Scientist: Which surface does this nanobody cover on the DUF1844 domain-containing protein from the PVC group?

Target: MPEASFSFFVTTLAMQATIALGDVPEPQTNKSQENLPQAKFIVDTLGMLQEKTKGNLTQEEAALIEGVLYELRMSYVQKTGGKK

Starting binder: QVQLVESGGGSVQAGGSLRLSCAASGTTSSIYIIGWFRQAPGKEREGVAALERKKGSTYYADSVKGRFTVSLDNAKNTVYLQMNSLKPEDTALYYCAALPLIREGGRVRTAKFYWGQGTQVTVSA

The two are predicted to dock like this:
């Protein structure tokens, strides 16, 4: 029986963004396979989810989404040289 | 920092079983979610099974539900994937991945994926 959870949903999106940023181990990663527009879309989606769920998350759920957003945004900025 | 080493991959006939292991080392107490992903040739990486460490909650992709079981041995810091009733469609490179919540002086915490190198599973008809 599938079990829907905020933690697993956020983790899935974060993993997809990590792949789109090219932040995965070799040989599955090369620069021609980066998709920065997709990465930005997923990161923005996670930001929207964080805002929509504000005040309704457990302590662990809030820490998770905050933590993945921090890492993903830092990577995105690094990959784009500071452009938004 | 977390390091992950997979083992247990190999070749089996359809209907067979394999057990994958992923040994974690480093700051393993910070791991929030740990699990297995796979990538078949020409396909995108997909989640297979995962475990939330503290609650023991598990997640399975629909394609493996009822056939695969994820479990954790906290004493050995090792996560397992028991794969039963294997099908040719399960052929893939299987990766262990961990998502620790990283703490910095009681301030903003980060969460970053750590990956193993992968172990090949090949299922022949």
């Amino acid at each position: 029986m599938p079990e829907a959870s905020f933690s697993f949903f956020v983790t899935t999106l974060a993993m997809q963004a990590t792949i789109a940023l090219g932040d995965v181990p070799e040989p599955q990663t090369n620069k021609s396979q980066e998709n920065l527009p997709q990465a930005k879309f997923i990161v923005d989606t996670l930001g929207m989810l964080q805002e929509k769920t504000k005040g309704n998350l457990t302590q662990e759920e809030a820490a998770l989404i905050e933590g993945v957003l921090y890492e993903l945004r830092m990577s995105y900025v690094q990959k784009t040289g500071g452009k938004k | 920092q977390v390091q992950l080493v997979e083992s247990g991959g190999g070749s089996v006939q359809a209907g067979g079983s394999l057990r994958l292991s992923c040994a974690a080392s480093g700051t393993t107490s910070s791991i929030y979610i740990i699990g297995w992903f796979r990538q078949a040739p020409g396909k995108e990486r997909e989640g297979v099974a995962a475990l939330e460490r503290k609650k023991g909650s598990t997640y399975y992709a629909d394609s493996v539900k009822g056939r695969f079981t994820v479990s954790l041995d906290n004493a050995k810091n090792t996560v397992y994937l028991q794969m039963n009733s294997l099908k040719p469609e399960d052929t893939a490179l299987y990766y262990c991945a961990a998502l620790p919540l990283i703490r910095e002086g009681g301030r903003v915490r980060t969460a970053k994926f750590y990956w193993g190198q992968g172990t090949q599973v090949t299922v022949s008809a």

Colleague: Mostly a helical face, including the target's Phe8, Thr11, Met15, Leu64 and Val68, with acidic Glu60 and Glu71 nearby. Numbering is sequential along each chain. Every structure and change in binding here is computed, not measured.

Scientist: Each swap goes into the reference, the best binder so far. What does leucine 101 to arginine, in CDR3, do to the interaction?

Colleague: It is predicted to loosen it greatly. Leu101 rests on the target's Leu64. Arginine trades that for a salt bridge to Glu60, and CDR1 loses contacts too. An exposed charge pair probably cannot repay the lost packing.

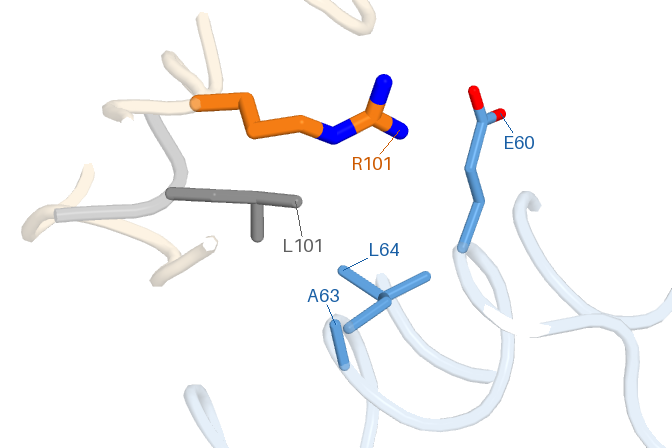
Leucine 101 to arginine near Glu60, Ala63 and Leu64, with the old side chain gray, the new one orange and target residues blue. In every panel, a dashed line is a polar contact in that particular model; the text goes by what most predictions agree on, which may be fewer bonds.

Scientist: Does tyrosine 59 to histidine, in CDR2, improve or worsen binding?

Colleague: Neither; it is modelled as neutral. Both rings lie against the target's Phe8, which may be all that matters here. Tyrosine stays.

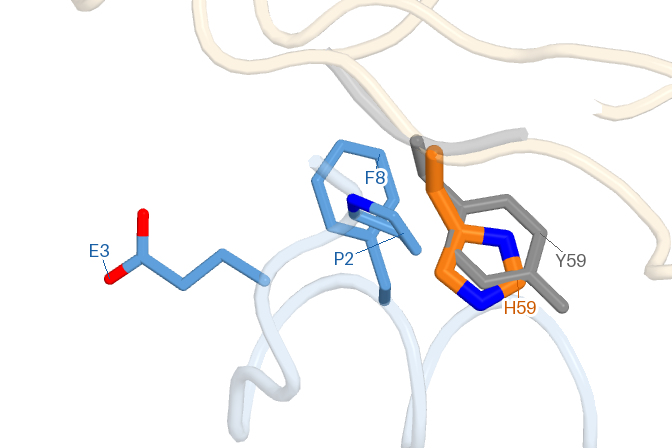
Tyrosine 59 to histidine near the target's Phe8.

Scientist: Would you keep or drop the CDR2 variant with glutamate 52 to asparagine and threonine 58 to valine?

Colleague: Drop it; predicted binding suffers. Asparagine removes a negative charge near the target's Glu60, but both new side chains only graze the target. The contacts don't explain the loss.

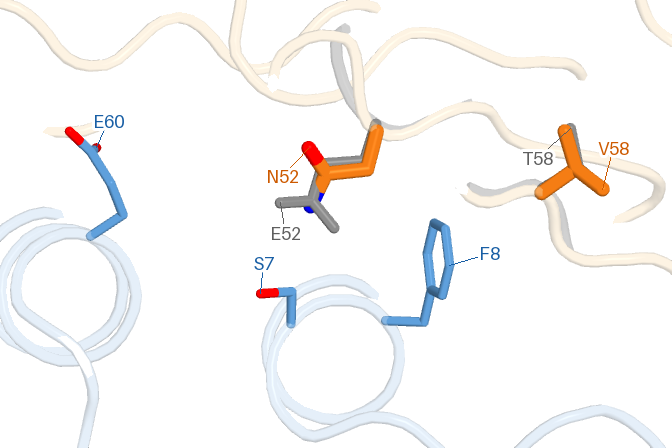
Glutamate 52 to asparagine and threonine 58 to valine, with the target's Ser7, Phe8 and Glu60.

Scientist: True or false: with threonine 58 to glutamate and, in CDR3, threonine 110 to glutamine, it binds less well than the reference.

Colleague: True, by prediction. Thr110 sits against the target's Tyr70 and hydrogen-bonds to Glu71, whereas glutamine merely brushes Glu71. Position 58 stays peripheral. Either swap could be responsible.

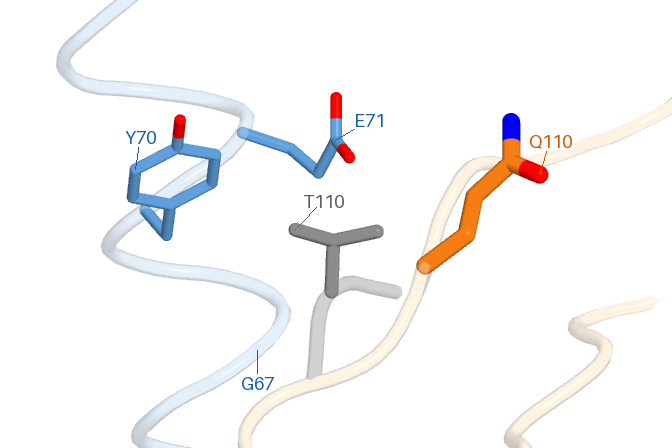
Threonine 110 to glutamine near the target's Tyr70 and Glu71.

Scientist: Say what tyrosine 32 to isoleucine, in CDR1, and proline 100 to alanine, in CDR3, do together.

Colleague: They tighten the predicted interaction, making this the reference. Isoleucine keeps tyrosine's contact with the target's Leu64 but gives up Ser7 and Glu60. Neither residue at 100 makes steady contact, yet CDR3 gains packing on Ala63 and Glu66, and its Lys112 forms a salt bridge to Glu71. The loop may settle better, though neither swap can be credited alone.

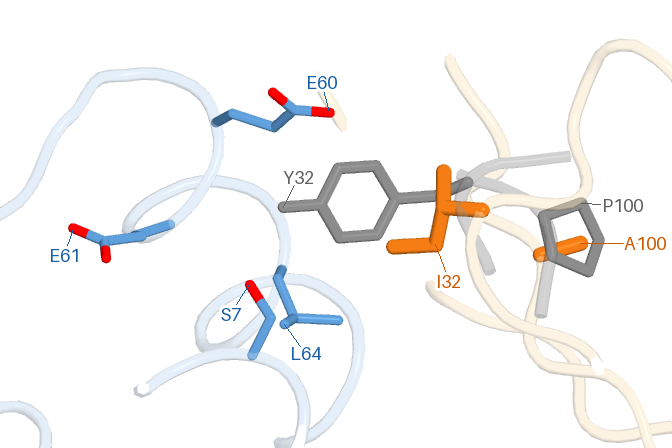
Tyrosine 32 to isoleucine and proline 100 to alanine, with the target's Ser7, Glu60 and Leu64.

Scientist: Do leucine 51 to isoleucine, in CDR2, and phenylalanine 113 to isoleucine, in CDR3, improve or worsen binding?

Colleague: They worsen it sharply in the model. Phe113 spans two target helices, touching Ala14, Met15 and Thr18 on one and Val68, Glu71 and Leu72 on the other. Isoleucine reaches only the first. That seems the likelier cause, since position 51 hardly meets the target.

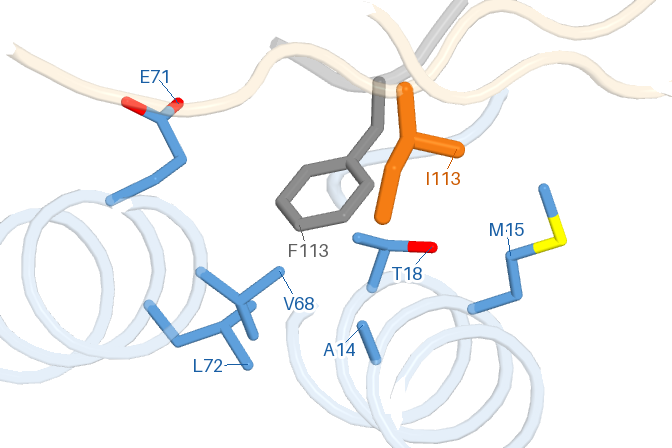
Phenylalanine 113 to isoleucine among the target's Ala14, Met15, Thr18, Val68, Glu71 and Leu72.

Scientist: Keep or drop phenylalanine 113 to tryptophan?

Colleague: Drop it; computed binding falls steeply. Tryptophan touches the target's Thr11, Met15 and Thr18 but loses the second helix, and the binder's Lys112 loses its salt bridge. The double ring probably fits poorly between the helices.

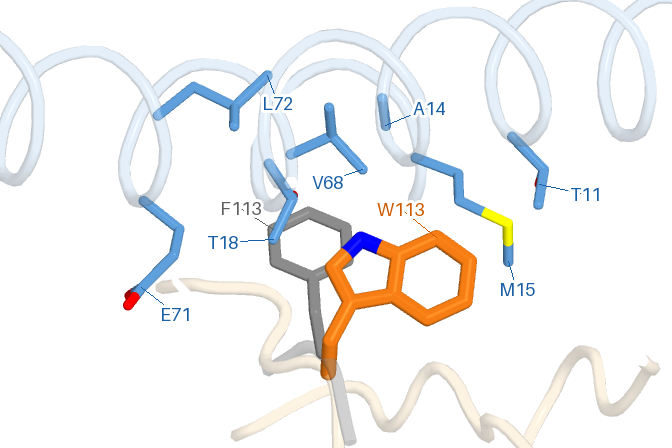
Phenylalanine 113 to tryptophan near the target's Thr11, Met15, Thr18 and Val68.

Scientist: True or false: isoleucine 33 to alanine, in CDR1, with threonine 110 to lysine binds less well than the reference.

Colleague: True; expected binding is far weaker. Ile33 covers the target's Ser7 and Thr11, alanine only Thr11. Lysine, despite its opposite charge, scarcely reaches Glu71 and leaves Tyr70. Both sites lose packing, so the blame is unresolved.

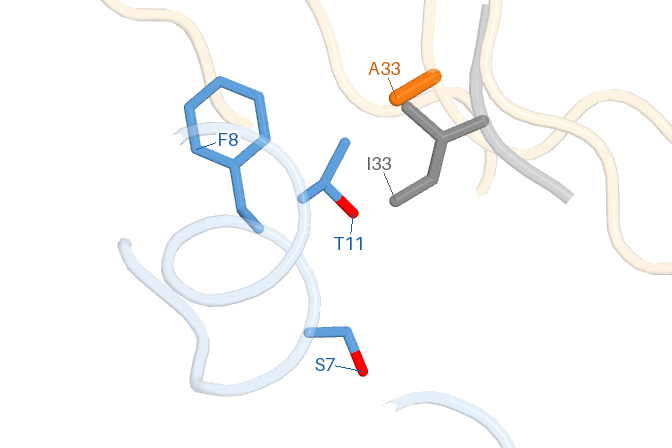
Isoleucine 33 to alanine near the target's Ser7, Phe8 and Thr11.

Scientist: What does isoleucine 33 to glutamine do to the interaction?

Colleague: It loosens it, as modelled. Glutamine adds a hydrogen bond to the target's Thr11 but loses Ser7. Shedding water from its amide may cost more than that bond returns.

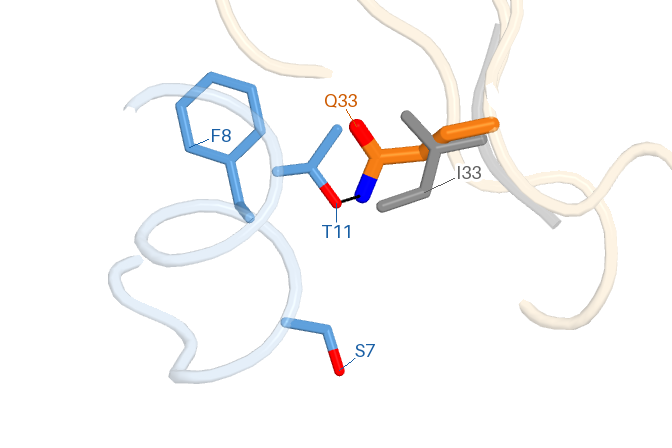
Isoleucine 33 to glutamine near the target's Ser7, Phe8 and Thr11.

Scientist: Does alanine 100 to proline with threonine 110 to tryptophan improve or worsen binding?

Colleague: The prediction is much worse. Tryptophan keeps the target's Tyr70 but not the hydrogen bond to Glu71, and the restored proline makes no steady contact. The binder's Phe113 slips off Val68 and Glu71, so bulk, stiffness or both may displace the loop.

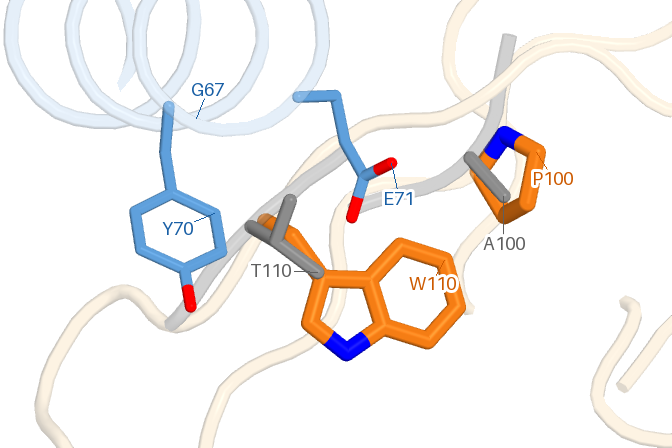
Threonine 110 to tryptophan and alanine 100 to proline, with the target's Tyr70 and Glu71.

Scientist: Keep or drop glutamate 52 to leucine with phenylalanine 113 to histidine?

Colleague: Drop it; predicted binding suffers badly. The complex cannot be modelled reliably, so the new contacts are unknown. Glu52 only skims the target's Ser7, which makes a polar ring in Phe113's greasy site the stronger suspect.

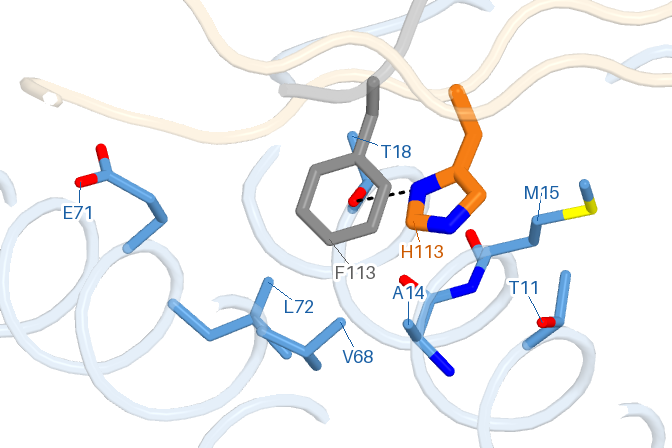
Phenylalanine 113 to histidine near the target's Met15, Val68 and Leu72.

Scientist: True or false: phenylalanine 113 to tyrosine binds less well than the reference.

Colleague: True, and by a wide predicted margin. Tyrosine retains only the target's Ala14 and Met15, and the binder's Trp115 loses its hydrogen bond to Thr18. The site apparently cannot accommodate even an added hydroxyl.

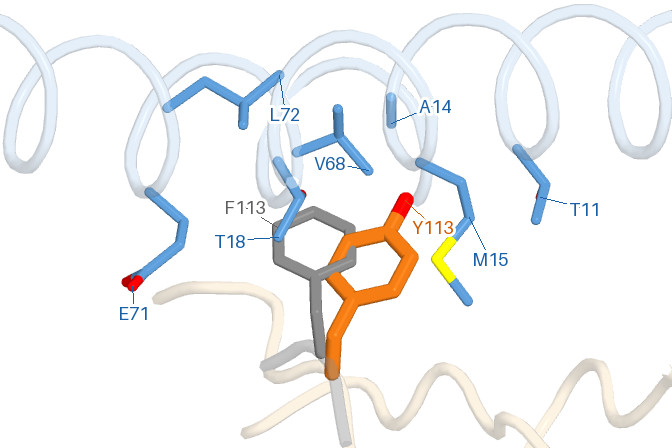
Phenylalanine 113 to tyrosine near the target's Ala14, Met15 and Thr18.

Scientist: Say what leucine 99 to phenylalanine and alanine 111 to asparagine do in CDR3.

Colleague: They loosen the computed interaction greatly. Phenylalanine keeps the target's Leu64 but exchanges Thr11 for Val68. Ala111 lies on Gly67 and Val68, with a backbone hydrogen bond to Gly67; asparagine bonds to the backbone of Gly67 and Glu71 but leaves Val68. Either larger residue could crowd the loop.

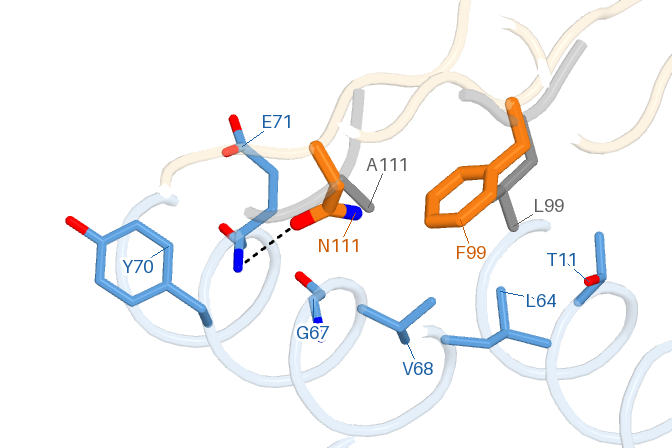
Leucine 99 to phenylalanine and alanine 111 to asparagine, with the target's Thr11, Leu64, Gly67 and Val68.

Scientist: Does leucine 99 to aspartate improve or worsen binding?

Colleague: It is expected to worsen it severely. Aspartate hydrogen-bonds to the target's Thr11 but abandons Leu64, and burying a charge among nonpolar side chains is probably costly.

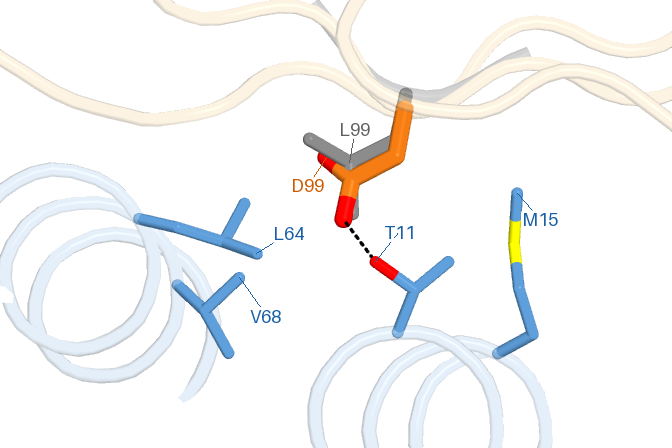
Leucine 99 to aspartate near the target's Thr11 and Leu64.

Scientist: Keep or drop isoleucine 32 to histidine?

Colleague: Keep it; predicted binding improves, and it becomes the reference. Histidine leans on the target's Glu60 instead of Leu64, and the binder's Lys55 gains a salt bridge to Glu60. CDR3 sheds some contacts, but a polar ring may better suit this acidic edge.

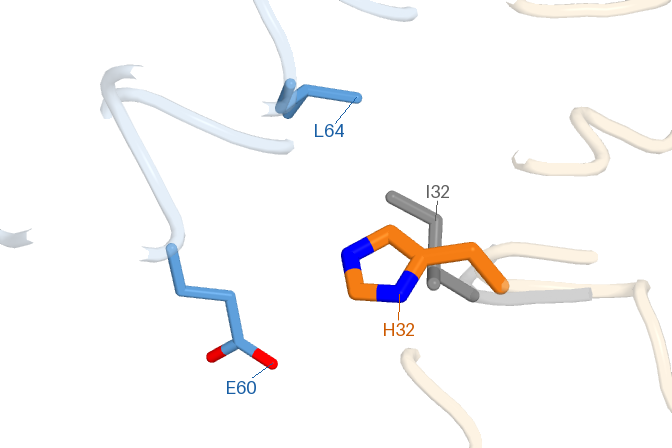
Isoleucine 32 to histidine near the target's Glu60 and Leu64.

Scientist: True or false: threonine 110 to serine binds less well than the reference.

Colleague: False; it is predicted to bind about as well. Serine stays against the target's Tyr70 without the hydrogen bond to Glu71, suggesting that small size matters more than that bond. Threonine stays.

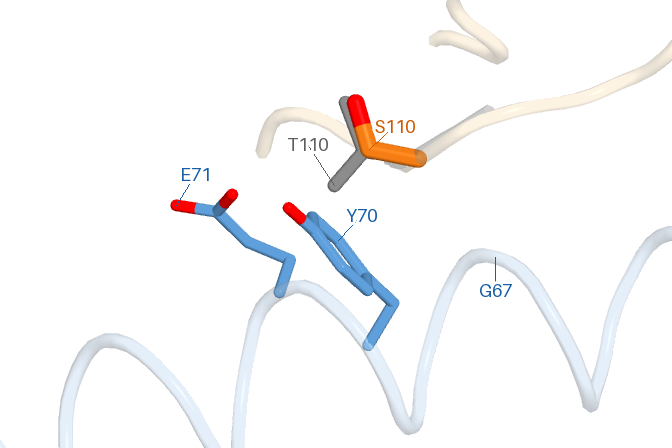
Threonine 110 to serine near the target's Tyr70 and Glu71.

Scientist: What does leucine 99 to isoleucine do to the interaction?

Colleague: It tightens it in the model, so the swap stays. Isoleucine keeps the target's Thr11 and Leu64 and adds Met15 and Val68. Branching nearer the backbone probably fills the space between the helices better.

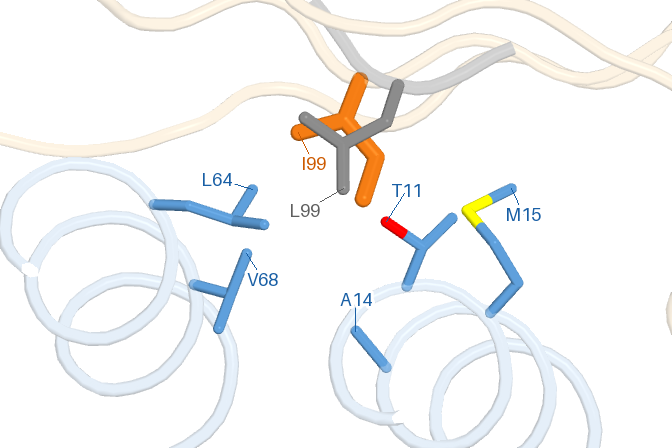
Leucine 99 to isoleucine among the target's Thr11, Met15, Leu64 and Val68.

Scientist: Which design is best overall?

Colleague: That one, carrying tyrosine 32 to histidine, leucine 99 to isoleucine and proline 100 to alanine. Its modelled interface is confident and its predicted binding far better than at the start.

Final binder: QVQLVESGGGSVQAGGSLRLSCAASGTTSSIHIIGWFRQAPGKEREGVAALERKKGSTYYADSVKGRFTVSLDNAKNTVYLQMNSLKPEDTALYYCAAIALIREGGRVRTAKFYWGQGTQVTVSA

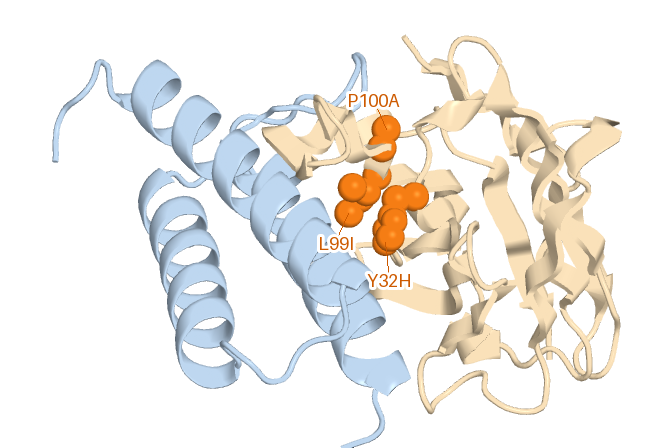
The final complex, with the target pale blue, the binder pale orange and changed side chains as orange spheres.

Scientist: So what does this target want from a binder?

Colleague: The predictions favor closely fitted nonpolar side chains across its two helices: the binder's Phe113 and Ile99 between them, Leu101 on the target's Leu64, and Ile33 on Thr11. They favor histidine at 32 beside the target's Glu60 and a small residue at 110 against Tyr70. Alanine at 100 and 111 belongs to the best design, though neither is tested alone. Avoid replacing Phe113, even with another aromatic, and avoid trading nonpolar packing at 33, 99 or 101 for a hydrogen bond or salt bridge.